The target is a heat-shock protein, or possibly one domain of it, from an unclassified member of Candidatus Omnitrophota.

Target sequence: MWRFIMENEILKPTVCPNVLVKHDDKNEGLDVEVDLPAVDKNKIDLTLGESGFCVYAERDDEKYEGCFHLAHLVNKNKAKAKYENGLLKFNVPFKESIKEKNIRIE

The starting design is a 65-residue minibinder: RRFTNPVLLSKKSDDKNYIYELKVKDEETGEYVYVVVRIPKDTKYPYYVVEVEGGSVIIPKYLLN

Predicted complex (target, then binder):
């Protein structure tokens, strides 16, 4: 009799977070903002690839999940992220060319 | 600044990319802005972040096919 009251769990809906992307002030990379209102920053999972990123986060009543293509190749190893006021913010530099510019003249 | 209501206007391709012409609604002005986007045919990401003047818009891959 008493056990059926404890079995009513409500599954959290999963939603795609909003994302804003802009070139940084020096045009050397991208500034990215992800709307993650009222999440625990210790439960944010941000994974970066060369051409996109995935974010997962959780709050009491919702899960956030999304994987997003970026229009630029980026240096995934140099990203730095901060969460404040319900916004996950990170900068990621563009992938640099290693091409040499010194031209031999014979 | 937020952009919504993406509408696909044309779809072309080359050997590596789809090339989409879209219009998107600027939520601040209520007017549409036109953009051209190049997306790799082999991308695994289900959402595209498309840059527009003053912001960006999320385009789900399923809207483009």
């Amino acid at each position: 009799m008493w056990r059926f009251i404890m079995e009513n769990e409500i599954l959290k809906p999963t939603v795609c977070p909003n994302v804003l992307v802009k070139h940084d002030d020096k045009n050397e990379g991208l500034d990215v903002e992800v709307d993650l209102p009222a999440v625990d920053k210790n439960k944010i999972d941000l994974t970066l690839g060369e051409s996109g990123f995935c974010v997962y986060a959780e709050r009491d009543d919702e899960k956030y999940e999304g994987c997003f293509h970026l229009a630029h190749l980026v240096n995934k190893n140099k990203a730095k992220a901060k969460y404040e006021n319900g916004l996950l913010k990170f900068n990621v530099p563009f992938k640099e060319s290693i091409k040499e510019k010194n031209i031999r003249i014979e | 600044r937020r952009f919504t209501n993406p509408v696909l206007l044309s779809k072309k391709s080359d050997d590596k990319n789809y090339i989409y012409e879209l219009k998107v609604k600027d939520e601040e002005t209520g007017e549409y802005v036109y953009v051209v986007v190049r997306i790799p045919k082999d991308t695994k990401y289900p959402y595209y972040v498309v840059e527009v003047e003053g912001g960006s818009v999320i385009i789900p891959k399923y809207l483009l096919n």

The site on the target combines strand residues (V19 to V21, H23, L30, G52, F53 and C67 to H69) with nearby loops that include C16, N18, S51 and L70 to H72. The binder's fourth strand pairs with the backbone of target C67 and H69. Every structure and outcome here is computed, and none has been measured. Each variant mutates the binder that is the running best at the time.

## Variant 1: Y45L

With Y45L, the modelled interface deteriorates sharply. Binder Y45 sits in a loop and lies against target S51, G52, C67, F68 and H69. The leucine variant cannot be placed reliably on the target, suggesting that a shorter, branched side chain is a poor substitute for the broad tyrosine ring.

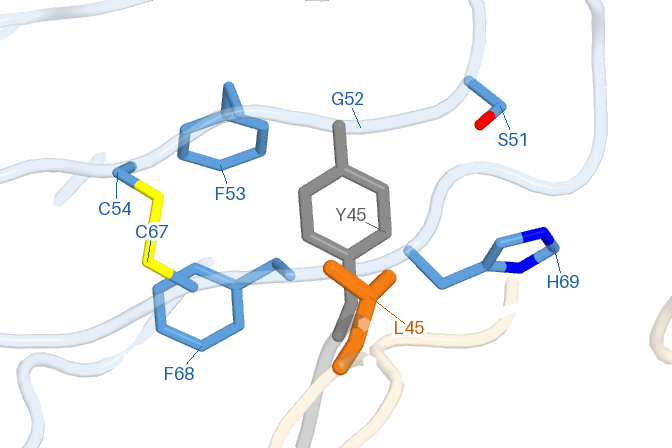
Y45L overlaid on the earlier pose near target S51, G52 and C67 to H69, with the old side chain gray, the new one orange and target residues blue. Dashes in these pictures mark polar contacts in a single prediction; some don't hold up in repeat predictions, and the text doesn't count them.

## Variant 2: T43N

T43N comes out far ahead in the prediction. In this binder loop, threonine only grazes target H69, whereas asparagine rests against it. Binder I39 also gains contact with H69, V49 with L70 and E51 with A71, while Y48 slips away from H69. The longer reach of the amide may help the whole edge settle. This becomes the running best.

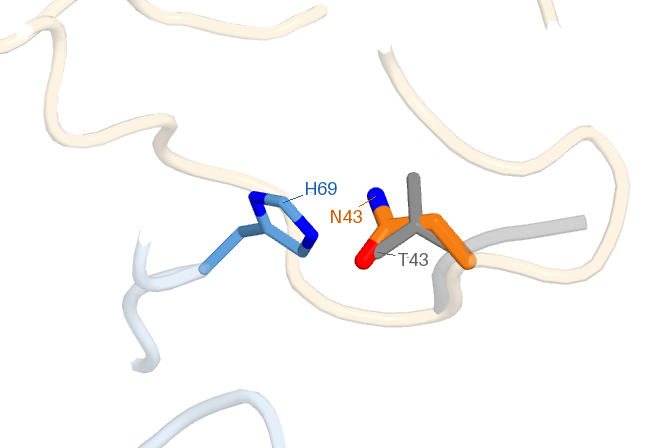
T43N beside target H69.

## Variant 3: K23R, Y47N, V49I

Together, K23R, Y47N and V49I give what is expected to be a weaker binder. Binder position 23, on the second strand, makes no lasting target contact either way. On the fourth strand, I49 trades side-chain contact with target H69 and L70 for V19, F53 and F68, while N47 loses the tyrosine's packing against C16 and C67. Their separate effects cannot be read from this variant.

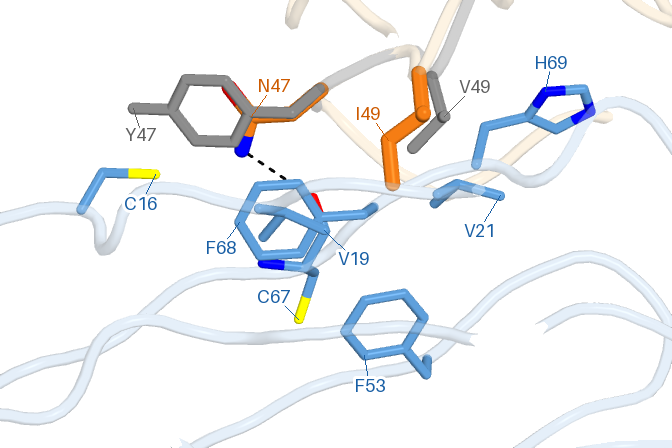
V49I and Y47N among target C16, V19, V21, F53 and C67 to H69.

## Variant 4: Y47N

On its own, Y47N also falls behind in the prediction. Asparagine preserves the backbone pairing, still touches target F68 and adds a hydrogen bond to the C67 backbone. That bond apparently does not make up for losing the ring's cover over C16 and C67.

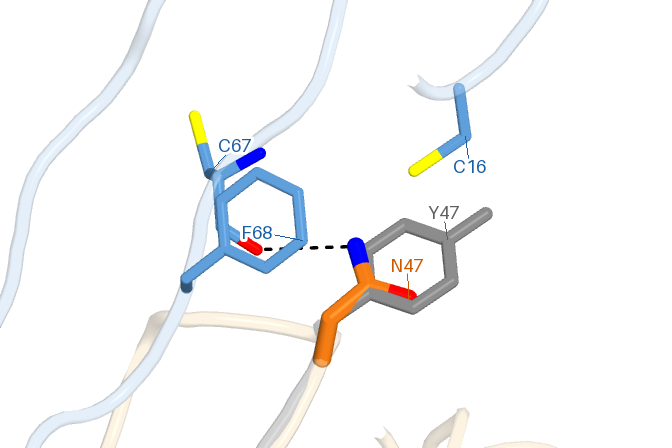
Y47N with target C16, C67 and F68.

## Variant 5: Y45F

Y45F is expected to be a much weaker binder. Removing the hydroxyl preserves most of the ring's contacts, but target F53 drops out. Binder I39, V49 and E51 also lose their respective contacts with H69, L70 and A71. The hydroxyl may help seat the loop, though the contacts do not fully explain so large an effect.

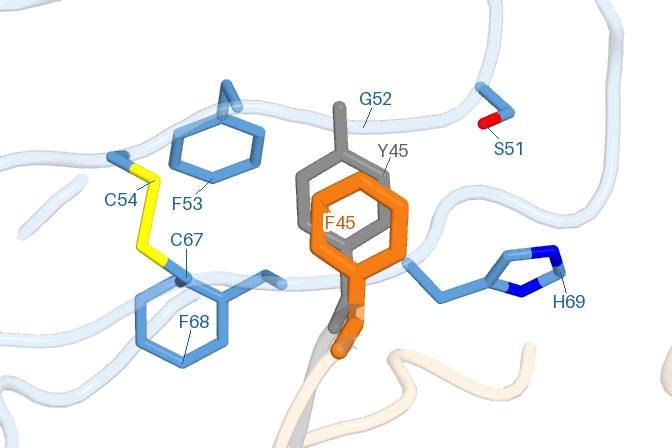
Y45F near target S51 to C54 and C67 to H69.

## Variant 6: I39V, N43S, E53Y

The modelled interface deteriorates badly with I39V, N43S and E53Y. Valine on the third strand no longer reaches target H69, and serine only brushes it. Binder loop position 53 stays off the target. Shortening both side chains around H69 is a plausible cause, but no mutation is isolated.

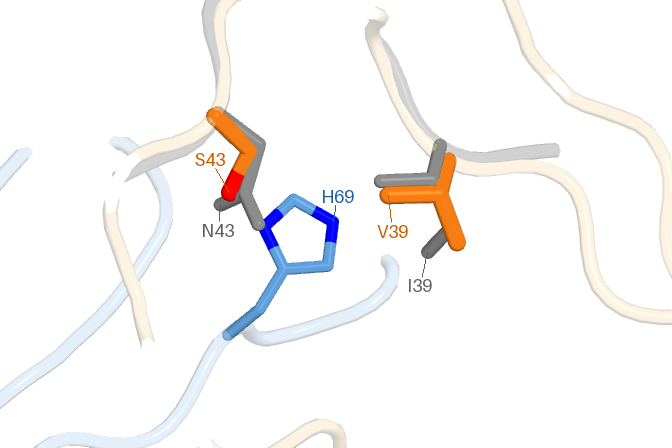
N43S and I39V around target H69.

## Variant 7: R1K, Y45R, P46D

R1K, Y45R and P46D land far behind in the prediction, with no dependable bound arrangement. Binder R1 has no steady target contact in the running best, but Y45 covers a wide patch and its loop neighbour P46 leans on target C67. Putting flexible, charged residues in place of both rings probably disrupts that fit.

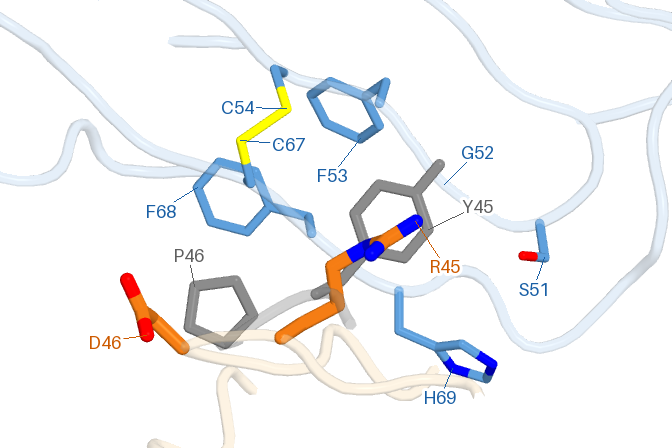
Y45R and P46D overlaid on the earlier pose, near target S51 to C54 and C67 to H69.

## Variant 8: Y48V

Y48V leaves the prediction essentially unchanged. Either side chain only skims target H69, and binder I39 loses its contact there at no evident cost. Neighbours in a strand point in opposite directions, which may explain why position 48 is more forgiving than 47. The running best stays as it is.

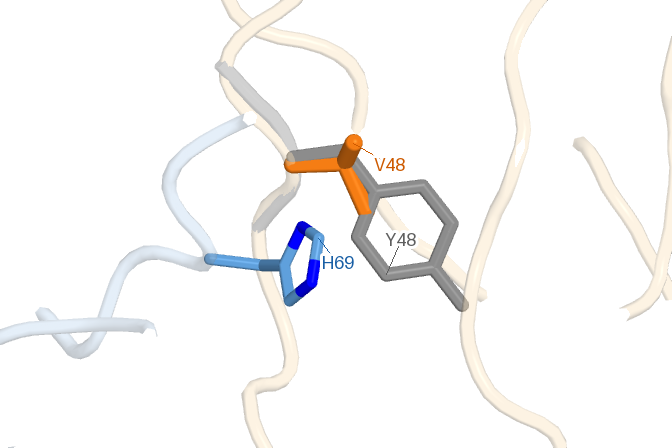
Y48V next to target H69.

## Variant 9: R1I, P46G, V49I

Combining R1I, P46G and V49I makes the modelled interface much worse. Position 1 remains out of contact, and I49 reaches target F53 and F68. G46 exchanges proline's packing against C67 for a backbone hydrogen bond, and binder N43 loses its hold on H69. Glycine may leave the loop too mobile, although it is not tested alone.

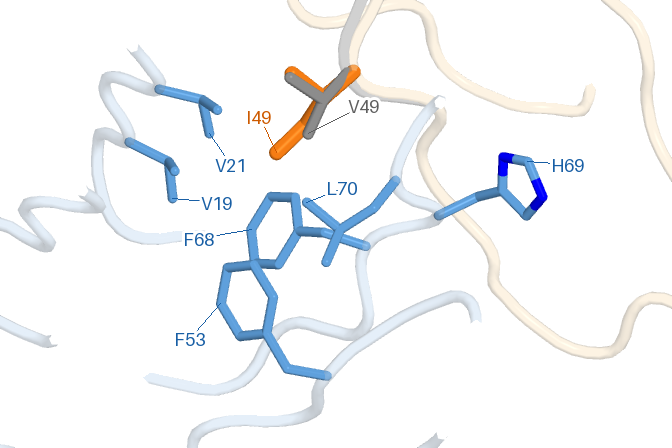
V49I among target V19, V21, F53 and F68 to L70.

## Variant 10: R1I, Y47W, S56L

R1I, Y47W and S56L yield a far weaker predicted binder, whose position on the target is uncertain. Tryptophan may be too bulky for the tyrosine's place by target C16, C67 and F68. On the fifth strand, leucine lacks the hydroxyl that S56 offers to the target V21 backbone. Either could contribute.

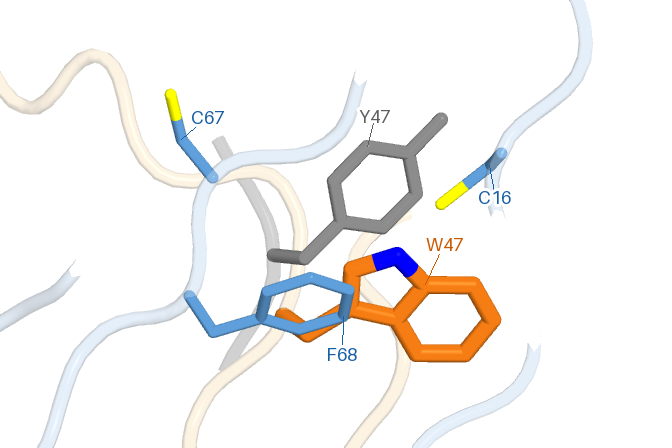
Y47W beside target C16, C67 and F68.

## Variant 11: Y47K, E51N, S56N

The prediction puts Y47K, E51N and S56N well behind, by a large margin, and finds no convincing docking. The mutations replace the ring at 47 with a charged chain, shorten the fourth-strand glutamate that hydrogen-bonds to target H23 and H72, and enlarge the serine beside V21. Any of these could unsettle the interface.

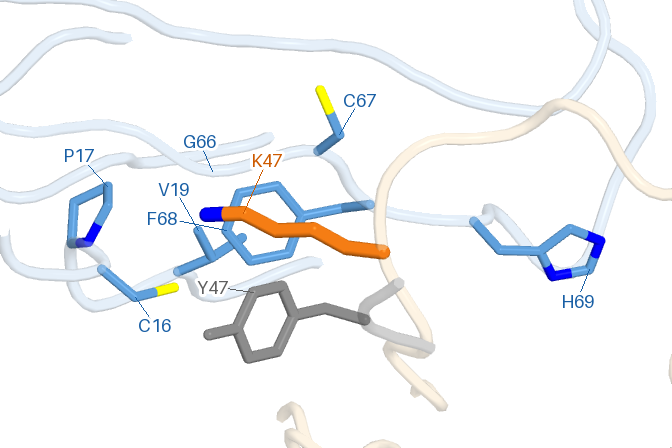
Y47K overlaid on the earlier pose, near target C16, P17, V19 and G66 to H69.

## Variant 12: K23R, Y48V, V49I

With K23R, Y48V and V49I, the modelled interface improves. R23 stays clear of the target and V48 hardly meets H69. I49 keeps its backbone bond to H69 and nestles among target V19, V21, F53 and F68, while binder R1 and I58 pick up N18. Fuller packing of this hydrophobic patch is the likeliest explanation, though V49I is never tried alone. All three mutations carry forward in the new running best.

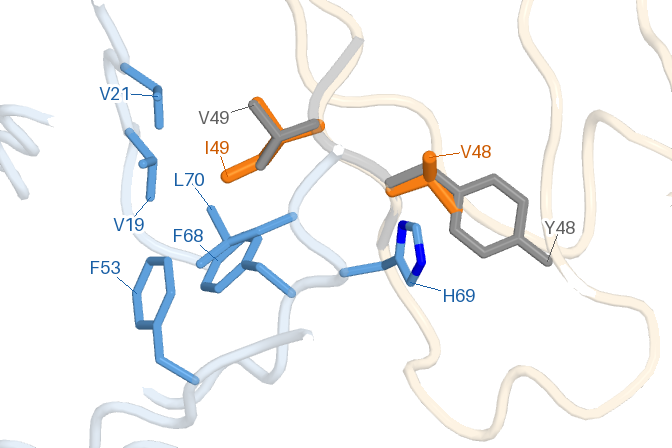
V49I and Y48V with target V19, V21, F53 and F68 to L70.

## Variant 13: Y47I

Y47I drops far behind in the prediction. Like asparagine, isoleucine retains the backbone pairing and the contact with target F68 but gives up packing against C16 and C67. Hydrophobicity alone seems insufficient here without tyrosine's shape and reach.

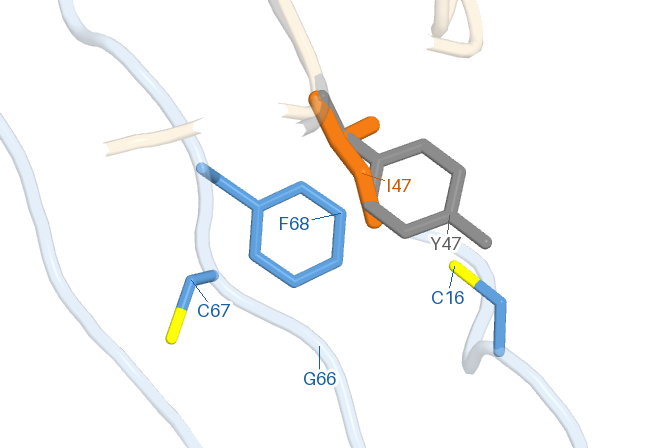
Y47I near target C16 and G66 to F68.

## Variant 14: I49Y

A much weaker binder is expected from I49Y, and the model offers no trustworthy placement for it. The space among target V19, V21, F53 and F68 accommodates isoleucine, but a long ring with a polar tip probably overfills it.

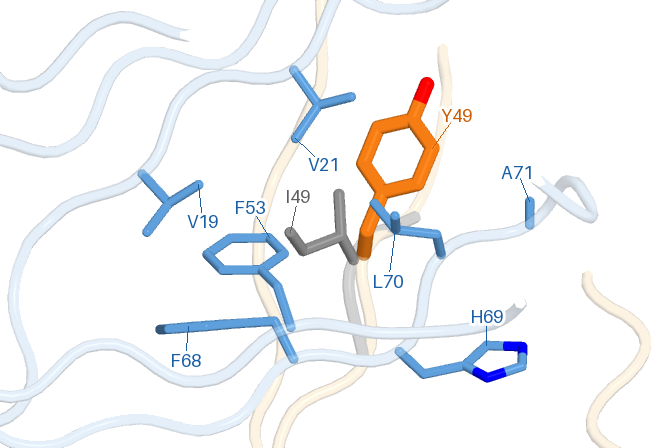
I49Y among target V19, V21, F53 and F68 to A71.

## Variant 15: Y45F, Y47N, I58T

The modelled interface deteriorates with Y45F, Y47N and I58T. F45 again loses target F53, and N47 its packing against C16 and C67. On the fifth strand, the smaller T58 keeps F68 but lets go of N18 and V19. The setback is milder than for Y45F alone, but the running best has changed since then, so this does not show a rescue.

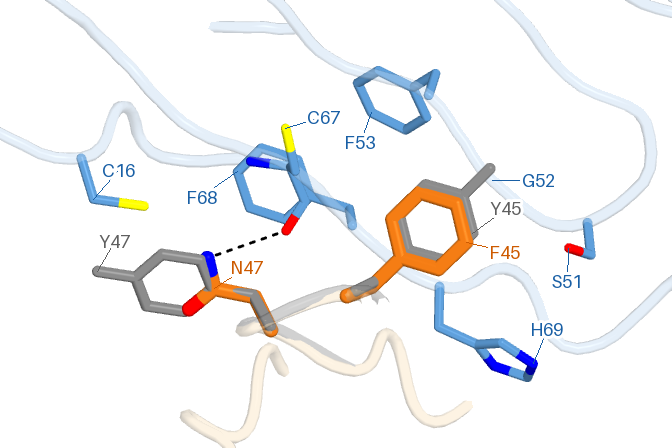
Y45F and Y47N with target C16, S51 to F53 and C67 to H69.

## Variant 16: S56Y

S56Y comes out far behind in the prediction. Tyrosine spreads across target V21, K22, H23 and L30 and hydrogen-bonds to H23, but the serine's bond to the V21 backbone disappears. Binder I49 also loses V19, and R1 and I58 lose N18. The ring seems to gain local contacts at the expense of the surrounding fit.

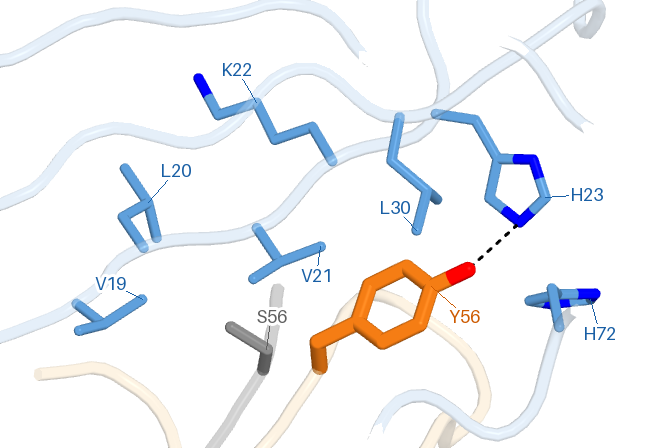
S56Y beside target V19 to H23, L30 and H72.

## What the target wants

The overall best is variant 12, carrying K23R, T43N, Y48V and V49I. It is predicted to be far better than the start, with a confidently modelled interface.

Final sequence: RRFTNPVLLSKKSDDKNYIYELRVKDEETGEYVYVVVRIPKDNKYPYVIVEVEGGSVIIPKYLLN

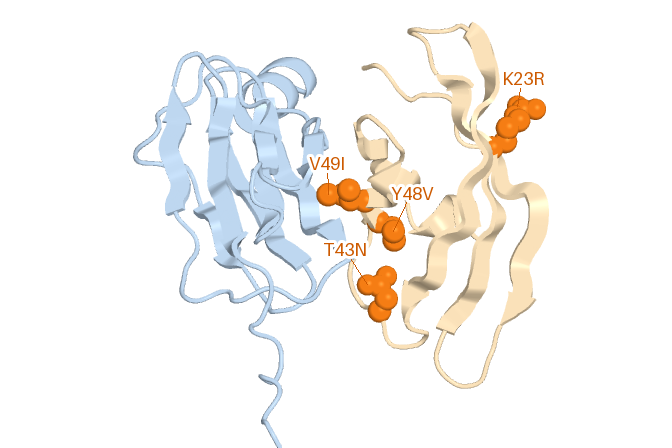
The final complex, with the target pale blue, the binder pale orange and side chains that differ from the start as orange spheres.

The predictions favor a binder strand paired with the backbone of target C67 and H69, with closely fitted side chains around it. They want tyrosine at binder 45, reaching from S51 and F53 across to H69, and tyrosine at 47, covering C16, C67 and F68. Position 49 suits a medium, branched hydrophobic residue, with isoleucine in the best design. Asparagine is preferred to threonine at 43, against H69, while 48 accepts valine or tyrosine.

At the margins, the favored design keeps a small serine at 56 for the V21 backbone. It also retains P46 against C67, E51 bonded to H23 and H72, and I58 against N18, V19 and F68, though those three are only changed in combinations. The predictions argue against replacing either key tyrosine, even with a close relative, and against forcing a large ring into position 49 or 56.